The target is a PAS domain-containing protein from Pseudomonadota: MQSFDAISTAALHGMDDAGLDALSYGVIGLDRNGLVVVYNATEAALAGLSRSRVVGGQFFDNIAQCMNNFMVAQRFEDEPELDAVIDFVLTLRMKPTPVKLRLLQTRDVPLRYVLVERDLAGR

The starting binder is a nanobody: EVQLVESGGGLVQAGGSLRLFCAASGFTVSDYEIAWLRQAPGKRREWVALIQGSGIIYYADSVKDRFTISRDNAKNTVSLQMNSLKPEDTAIYFCARNLGSKKALWGQGTQVTVSS

The site centres on a target loop carrying Asn68, Asn69, Phe70 and Met71, flanked by helical Gln74 and Glu77 and by a strand bearing Phe88 and Val89. The nanobody surrounds target Phe70 with its own Ala35, Leu37, Trp47, Ala96, Ala104 and Trp106. Numbering is sequential along each chain and follows no antibody scheme, and every edit is to the binder. All structures and outcomes are computed, with no experimental confirmation.

The first candidate makes Asn98Lys, Gly100Gln and Ser101Leu in CDR3. Asn98 hydrogen-bonds to the backbone of target Asn68, while the other two only graze target Asp61 and Asn68. The verdict is improved predicted binding, and all three edits are kept. Lys98 lies along the target loop and hydrogen-bonds to Gln74, while Leu101 rests against target Phe60, Ala73 and Glu77 and bonds to Asp61 through its backbone. Gln100 stays peripheral, so the longer reach at 98 and 101 is the likelier explanation, though neither edit is isolated.

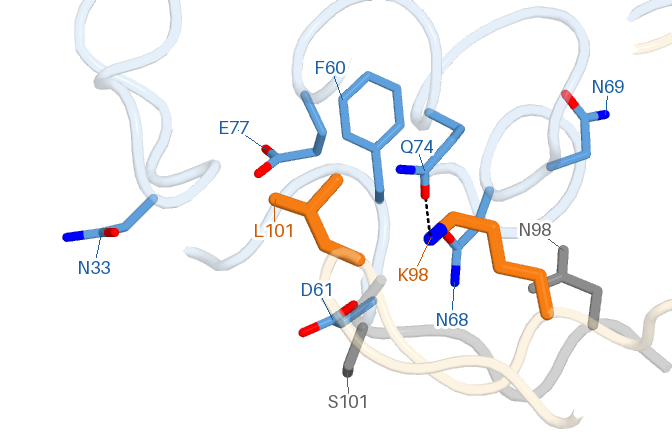
Ser101Leu and Asn98Lys, with old side chains gray, new ones orange, and target residues including Phe60, Gln74 and Glu77 blue. Dashes in these pictures mark polar contacts in a single prediction; the discussion ignores those that don't recur across predictions.

Next come Tyr58Ser, Ala96Thr, Leu99Pro and Lys102Asn. Tyr58 lies against target Met71 and Phe88, Ala96 touches Phe70, Leu99 brushes Asn68, and Lys102 forms a salt bridge with Glu77. In this binder, the set sharply reduces predicted binding, leaving no reliable pose. Lost aromatic packing and a lost charge pair could both contribute.

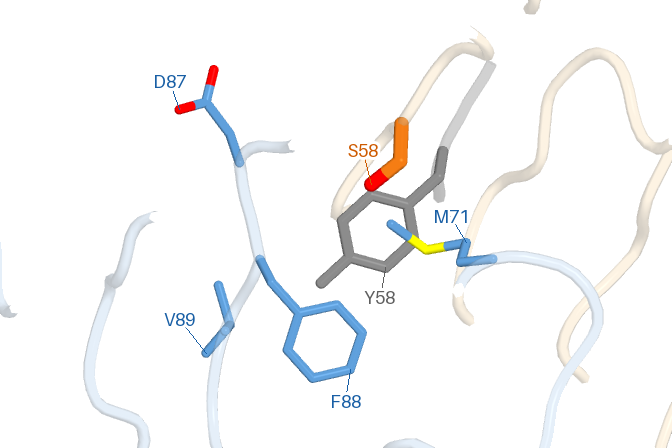
Tyr58Ser beside target Met71, Phe88 and Val89.

Leu101Pro and Lys102Arg alter two neighbours that both contact target Glu77. From what the model says, the pair likely diminishes binding severely. The complex cannot be placed with confidence, but proline may distort the backbone that bonds to target Asp61.

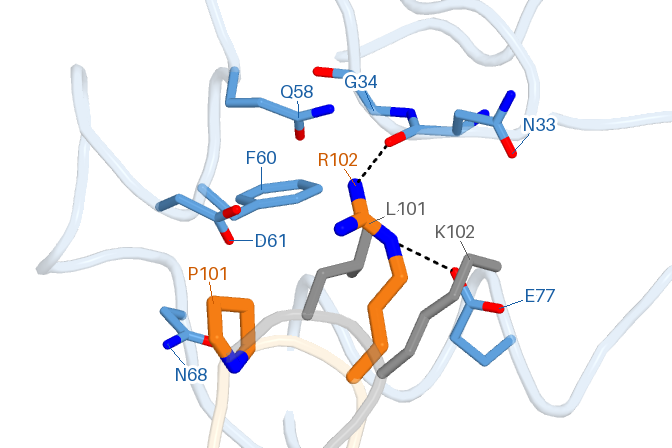
Leu101Pro and Lys102Arg near target Phe60, Asp61 and Glu77.

Tyr58Leu, Lys102Arg and Ala104Leu replace residues touching target Phe88, Glu77 and Phe70, respectively. Under these edits, predicted affinity goes down steeply. Without a dependable structure, the contacts cannot tell us which edit is responsible.

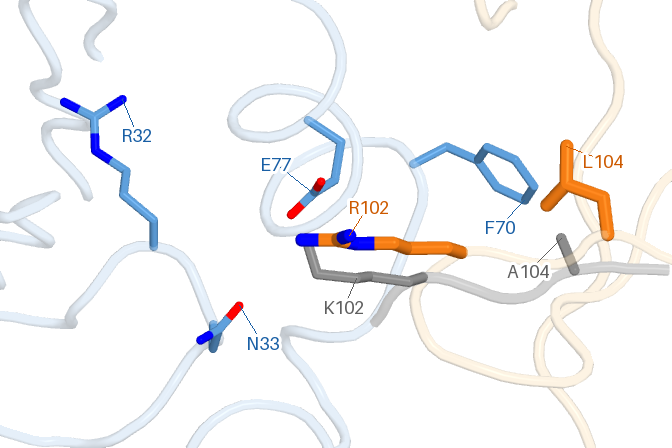
Lys102Arg and Ala104Leu with target Asn33, Phe70 and Glu77.

Another candidate combines Glu33Ala, Leu50Pro, Lys98Asn and Ala104Pro. Glu33 hydrogen-bonds to target Asn69, Leu50 skims Met71, Lys98 bonds to Gln74, and Ala104 meets Phe70. The verdict is greatly reduced predicted binding. The pose is uncertain, and the prolines may disturb the nanobody's own fold.

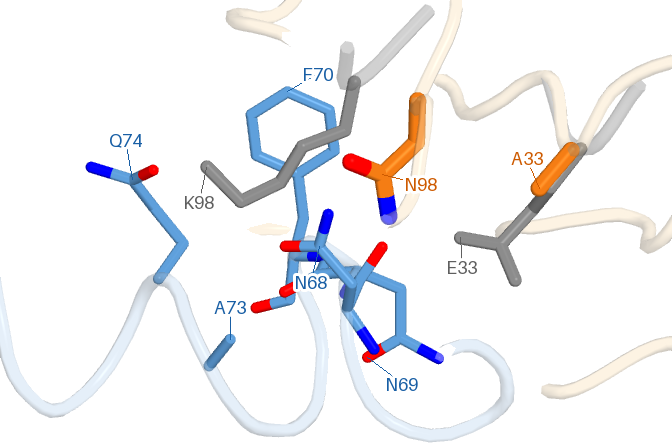
Lys98Asn and Glu33Ala, laid onto the earlier design's pose, with target Asn68, Asn69 and Gln74.

Glu33Leu and Tyr58His replace side chains that hydrogen-bond to target Asn69 and the Val89 backbone, respectively. Here the pair is expected to weaken binding drastically, and no trustworthy pose emerges. One possibility is that the smaller, more polar histidine covers the target's hydrophobic strand poorly.

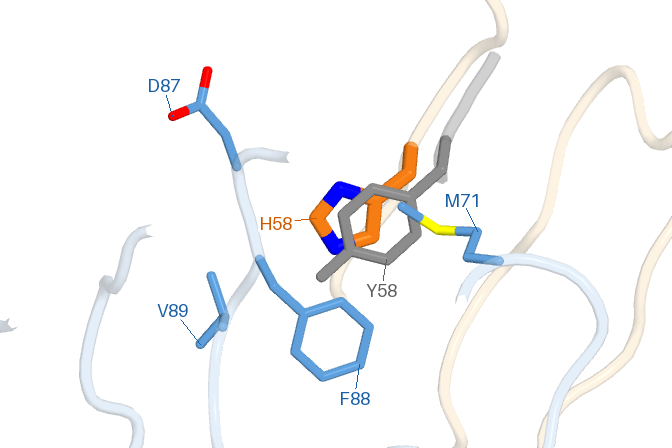
Tyr58His beside target Met71, Phe88 and Val89.

Tyr58Leu returns with Leu99Asp, Leu101Val and Ala104Tyr. The old residues meet target Phe88, Asn68 (lightly), Phe60 and Phe70, in that order. The model suggests much weaker binding and settles on no clear arrangement. Losing the ring at 58 while shortening 101 might loosen both flanks of the site.

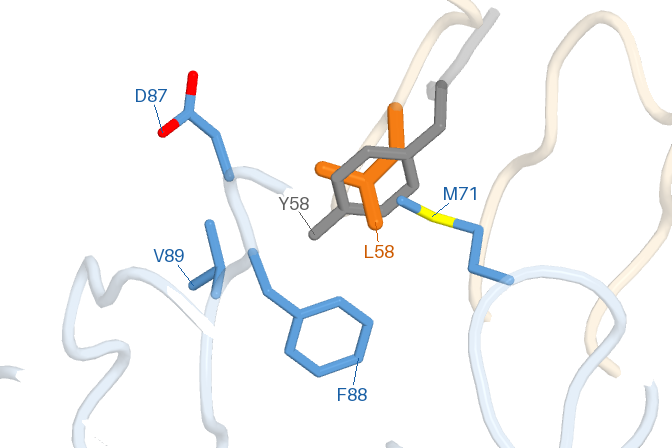
Tyr58Leu with target Met71, Phe88 and Val89.

Glu33Leu, Ile56Gln, Leu101His and Lys102Asp change residues resting on target Asn69, Val89, Phe60 and Glu77. Computed affinity drops a long way. There is no firm pose to inspect, but aspartate would plausibly repel target Glu77, and the edits at 56 and 101 make hydrophobic contacts polar.

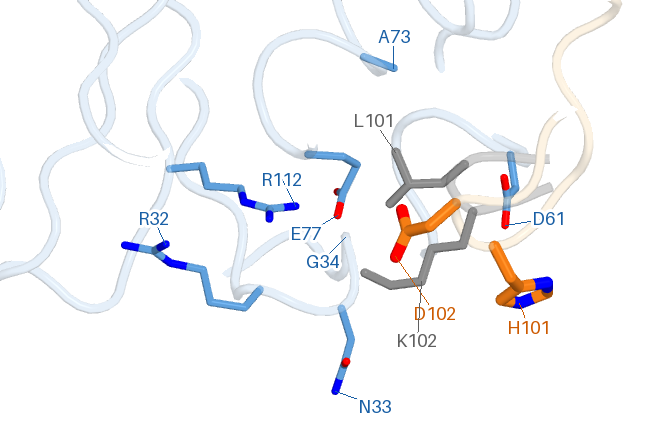
Leu101His and Lys102Asp near target Asp61, Glu77 and Arg112.

Lys98Leu, Gln100Lys, Lys102Tyr and Ala104Phe rework CDR3, where the lysines engage target Gln74 and Glu77, Gln100 grazes Asp61, and Ala104 touches Phe70. The predicted verdict is far weaker binding, with the docking unresolved. Removing both lysines' polar interactions is a reasonable suspect.

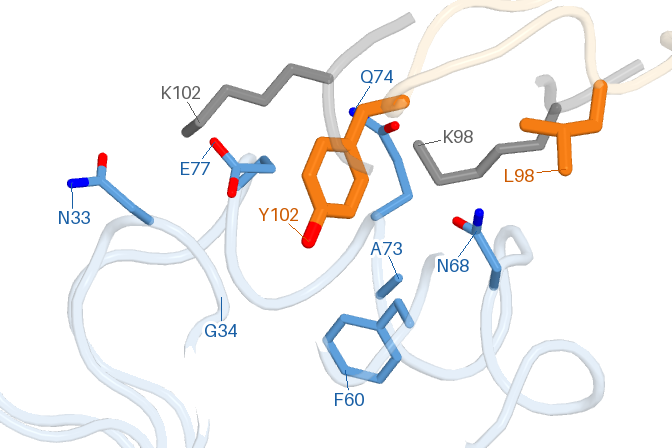
Lys102Tyr and Lys98Leu near target Asn68, Gln74 and Glu77.

Ala35Tyr and Lys98Asn alter two residues that contact target Phe70, the lysine also bonding to Gln74. In this binder, they cut predicted binding heavily. No convincing pose results; tyrosine may crowd the space for target Phe70, and asparagine is probably too short to reach Gln74.

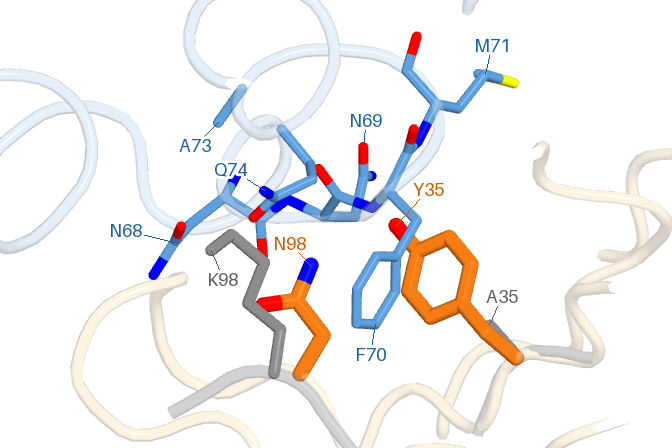
Lys98Asn and Ala35Tyr, laid onto the earlier design's pose, with target Asn68, Phe70 and Gln74.

Tyr58Phe and Gln100Ser remove the hydroxyl that bonds to the target's Val89 backbone and shorten a residue skimming Asp61 and Asn68. From what the model says, they likely enhance binding, and both join the best design so far. Phe58 packs against target Met71, Phe88 and Val89, while Ser100 remains marginal. The hydrogen bond appears dispensable when a ring covers this nonpolar patch, although either edit could supply the gain.

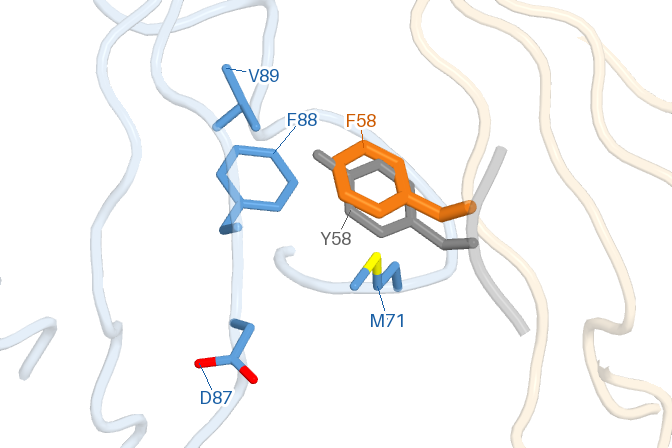
Tyr58Phe beside target Met71, Phe88 and Val89.

Phe58Pro and Leu101Thr replace that ring and the leucine lying against target Asn33, Phe60, Ala73 and Glu77. Under this pair, predicted affinity plunges, and the binder has no well-defined placement. Both hydrophobic contacts probably suffer, and proline may also disrupt the binder's strand.

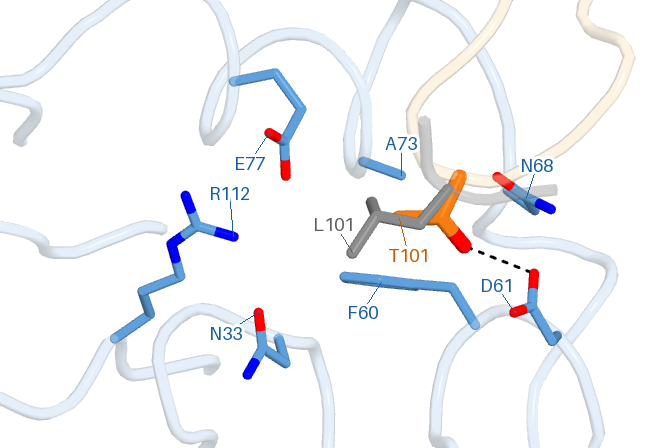
Leu101Thr near target Phe60, Ala73 and Glu77.

Phe58Tyr and Leu101Ser restore the starting residues at those same two patches. The verdict is reduced predicted binding. Tyr58 regains its backbone bond to target Val89 but loses Phe88. Ser101 touches target Phe60 and adds a hydrogen bond to Asp61, yet gives up Asn33, Ala73 and Glu77. Bonds to target Asn69 and Cys66 also disappear, so the new polar contacts seem not to repay the losses.

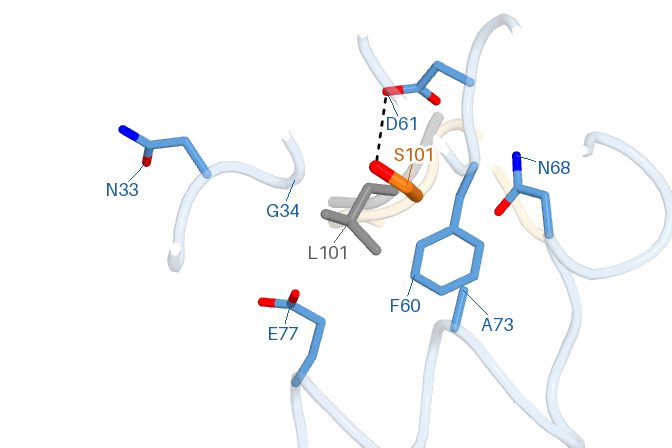
Leu101Ser with target Phe60, Asp61, Ala73 and Glu77.

Leu50Phe, Lys98Arg, Leu101Val and Ala104Gly change residues that now meet target Asn69, Gln74, Phe60 and, faintly, Phe70. In this binder, the combination greatly reduces modelled binding. Phe50 adds contact with target Met71, but Arg98 and Val101 scarcely reach the target and Gly104 has no lasting contact. The salt bridge to target Glu77 goes, as does some packing around Phe70, suggesting that CDR3 has come unseated.

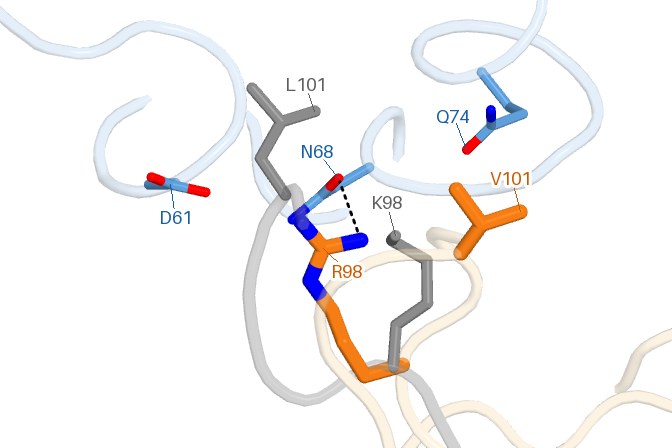
Leu101Val and Lys98Arg, with the old binder laid onto the new pose, near target Asp61, Asn68 and Gln74.

Phe58Tyr and Leu101Ser reappear with Gly53Ala and Lys102Arg. Gly53 makes no stable contact, while Lys102 touches target Asn33 and pairs with Glu77. The model indicates that binding likely diminishes. Ala53 stays uninvolved, and Arg102 keeps the salt bridge and hydrogen-bonds to target Asn33. Ser101 again covers less than leucine, so the reversions at 58 and 101 probably explain the decline.

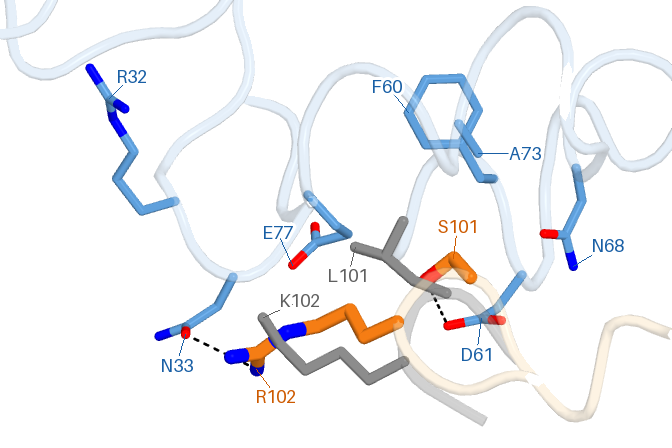
Leu101Ser and Lys102Arg near target Asn33, Asp61 and Glu77.

Gln52Trp, Ile56Thr and Phe58Lys all fall in CDR2. Gln52 hydrogen-bonds to the backbone of target Cys66, and the other two cover Val89. With these edits, expected affinity goes down. Trp52 only brushes the target, Thr56 loses steady contact, and Lys58 retains just target Met71. The likely cost is the missing bond together with an uncovered hydrophobic strand.

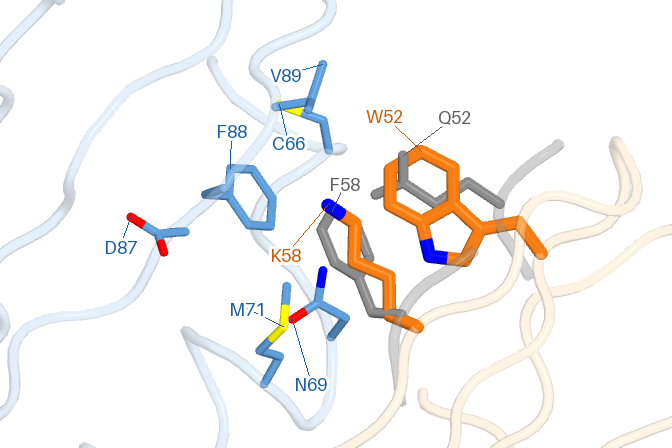
Phe58Lys and Gln52Trp with target Cys66, Met71, Phe88 and Val89.

Lys98Leu and Leu101Ser replace the partners of target Gln74 and of the patch around Phe60 and Ala73. The computed verdict is much reduced binding. Leu98 still lies along the target loop but cannot bond to Gln74, and Ser101 keeps only target Phe60 and Asp61. Lysine's polar tip and leucine's bulk may both matter, though their shares cannot be separated.

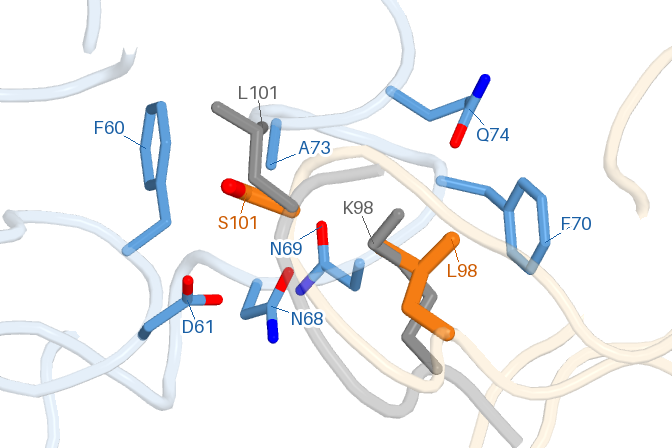
Leu101Ser and Lys98Leu near target Phe60, Phe70 and Gln74.

Glu33Thr, Arg97Tyr, Leu99Ile and Ala104Ile come together. Glu33 hydrogen-bonds to target Asn69, Ala104 grazes Phe70, and the other two have no persistent contact. In this binder, the set strongly boosts predicted binding, and all four edits are carried forward. Thr33 rests on target Asn69 without the bond, Ile104 packs against Phe70, and Tyr97 and Ile99 lightly touch Phe70 and Asn68, respectively. Lys98 and Lys102 regain packing with target Gln74 and Glu77. A snugger fit around Phe70 is plausible, but no edit is isolated, and other large residues at 104 appear only in poorer candidates.

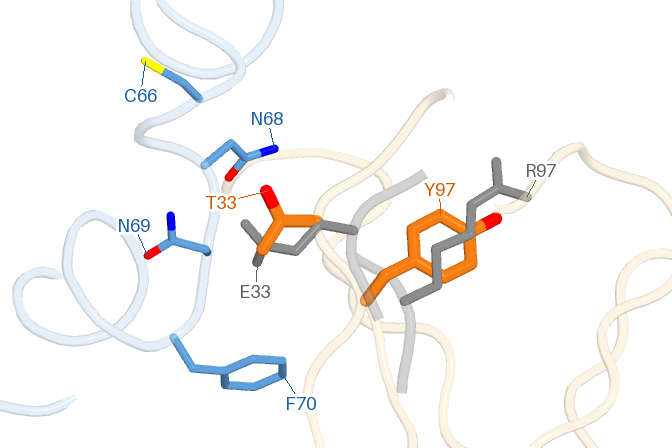
Glu33Thr and Arg97Tyr with target Asn68, Asn69 and Phe70.

Leu50Ser, Ser54Asp and Ser100Trp change residues touching target Asn69, Thr91 and, marginally, Asp61 and Asn68. From what the model says, they likely diminish binding greatly. Trp100 gains packing against target Asp61, but Asp54 hardly meets Thr91, and neither Ser50 nor Thr33 packs against Asn69. Weaker support for the central loop may outweigh the added contact.

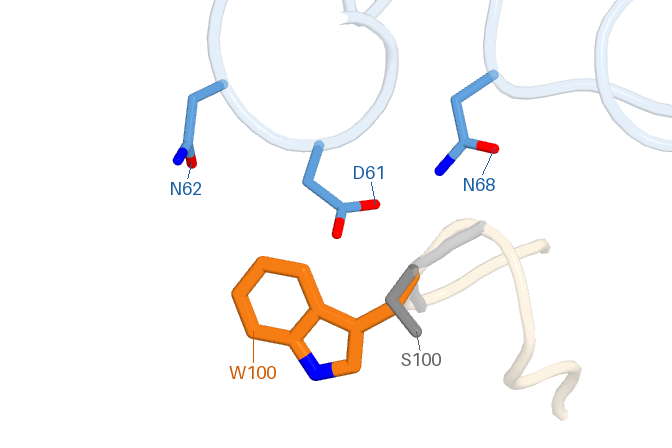
Ser100Trp beside target Asp61, Asn62 and Asn68.

The best design overall carries Glu33Thr, Tyr58Phe, Arg97Tyr, Asn98Lys, Leu99Ile, Gly100Ser, Ser101Leu and Ala104Ile. Its interface is confidently modelled, and it is predicted to bind far better than the start.

Its sequence is: EVQLVESGGGLVQAGGSLRLFCAASGFTVSDYTIAWLRQAPGKRREWVALIQGSGIIFYADSVKDRFTISRDNAKNTVSLQMNSLKPEDTAIYFCAYKISLKKILWGQGTQVTVSS

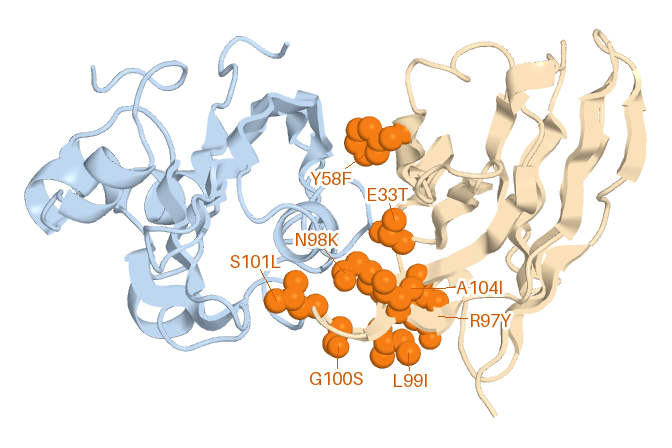
The final complex, target pale blue and binder pale orange, with side chains that differ from the start as orange spheres.

The predictions favor a binder that encloses target Phe70 in nonpolar side chains, with small Ala35 and Ala96 alongside Leu37, Trp47, Ile104 and Trp106. On one flank, they favor phenylalanine at 58 over target Met71, Phe88 and Val89, supported by Ile56. On the other, they favor leucine at 101 against target Phe60 and Ala73, lysine at 98 reaching Gln74, and a positive charge at 102 facing Glu77. The binder's Thr33 and Leu50 support target Asn69, and its Gln52 bonds to the target's Cys66 backbone.

The changes to avoid are prolines at the interface, small or charged residues at 58, shorter or polar ones at 101, bulk at 35, and loss of the polar partners for target Gln74 and Glu77. These preferences are inferred from grouped edits, but they suggest that an extra hydrogen bond here is seldom worth sacrificing hydrophobic packing.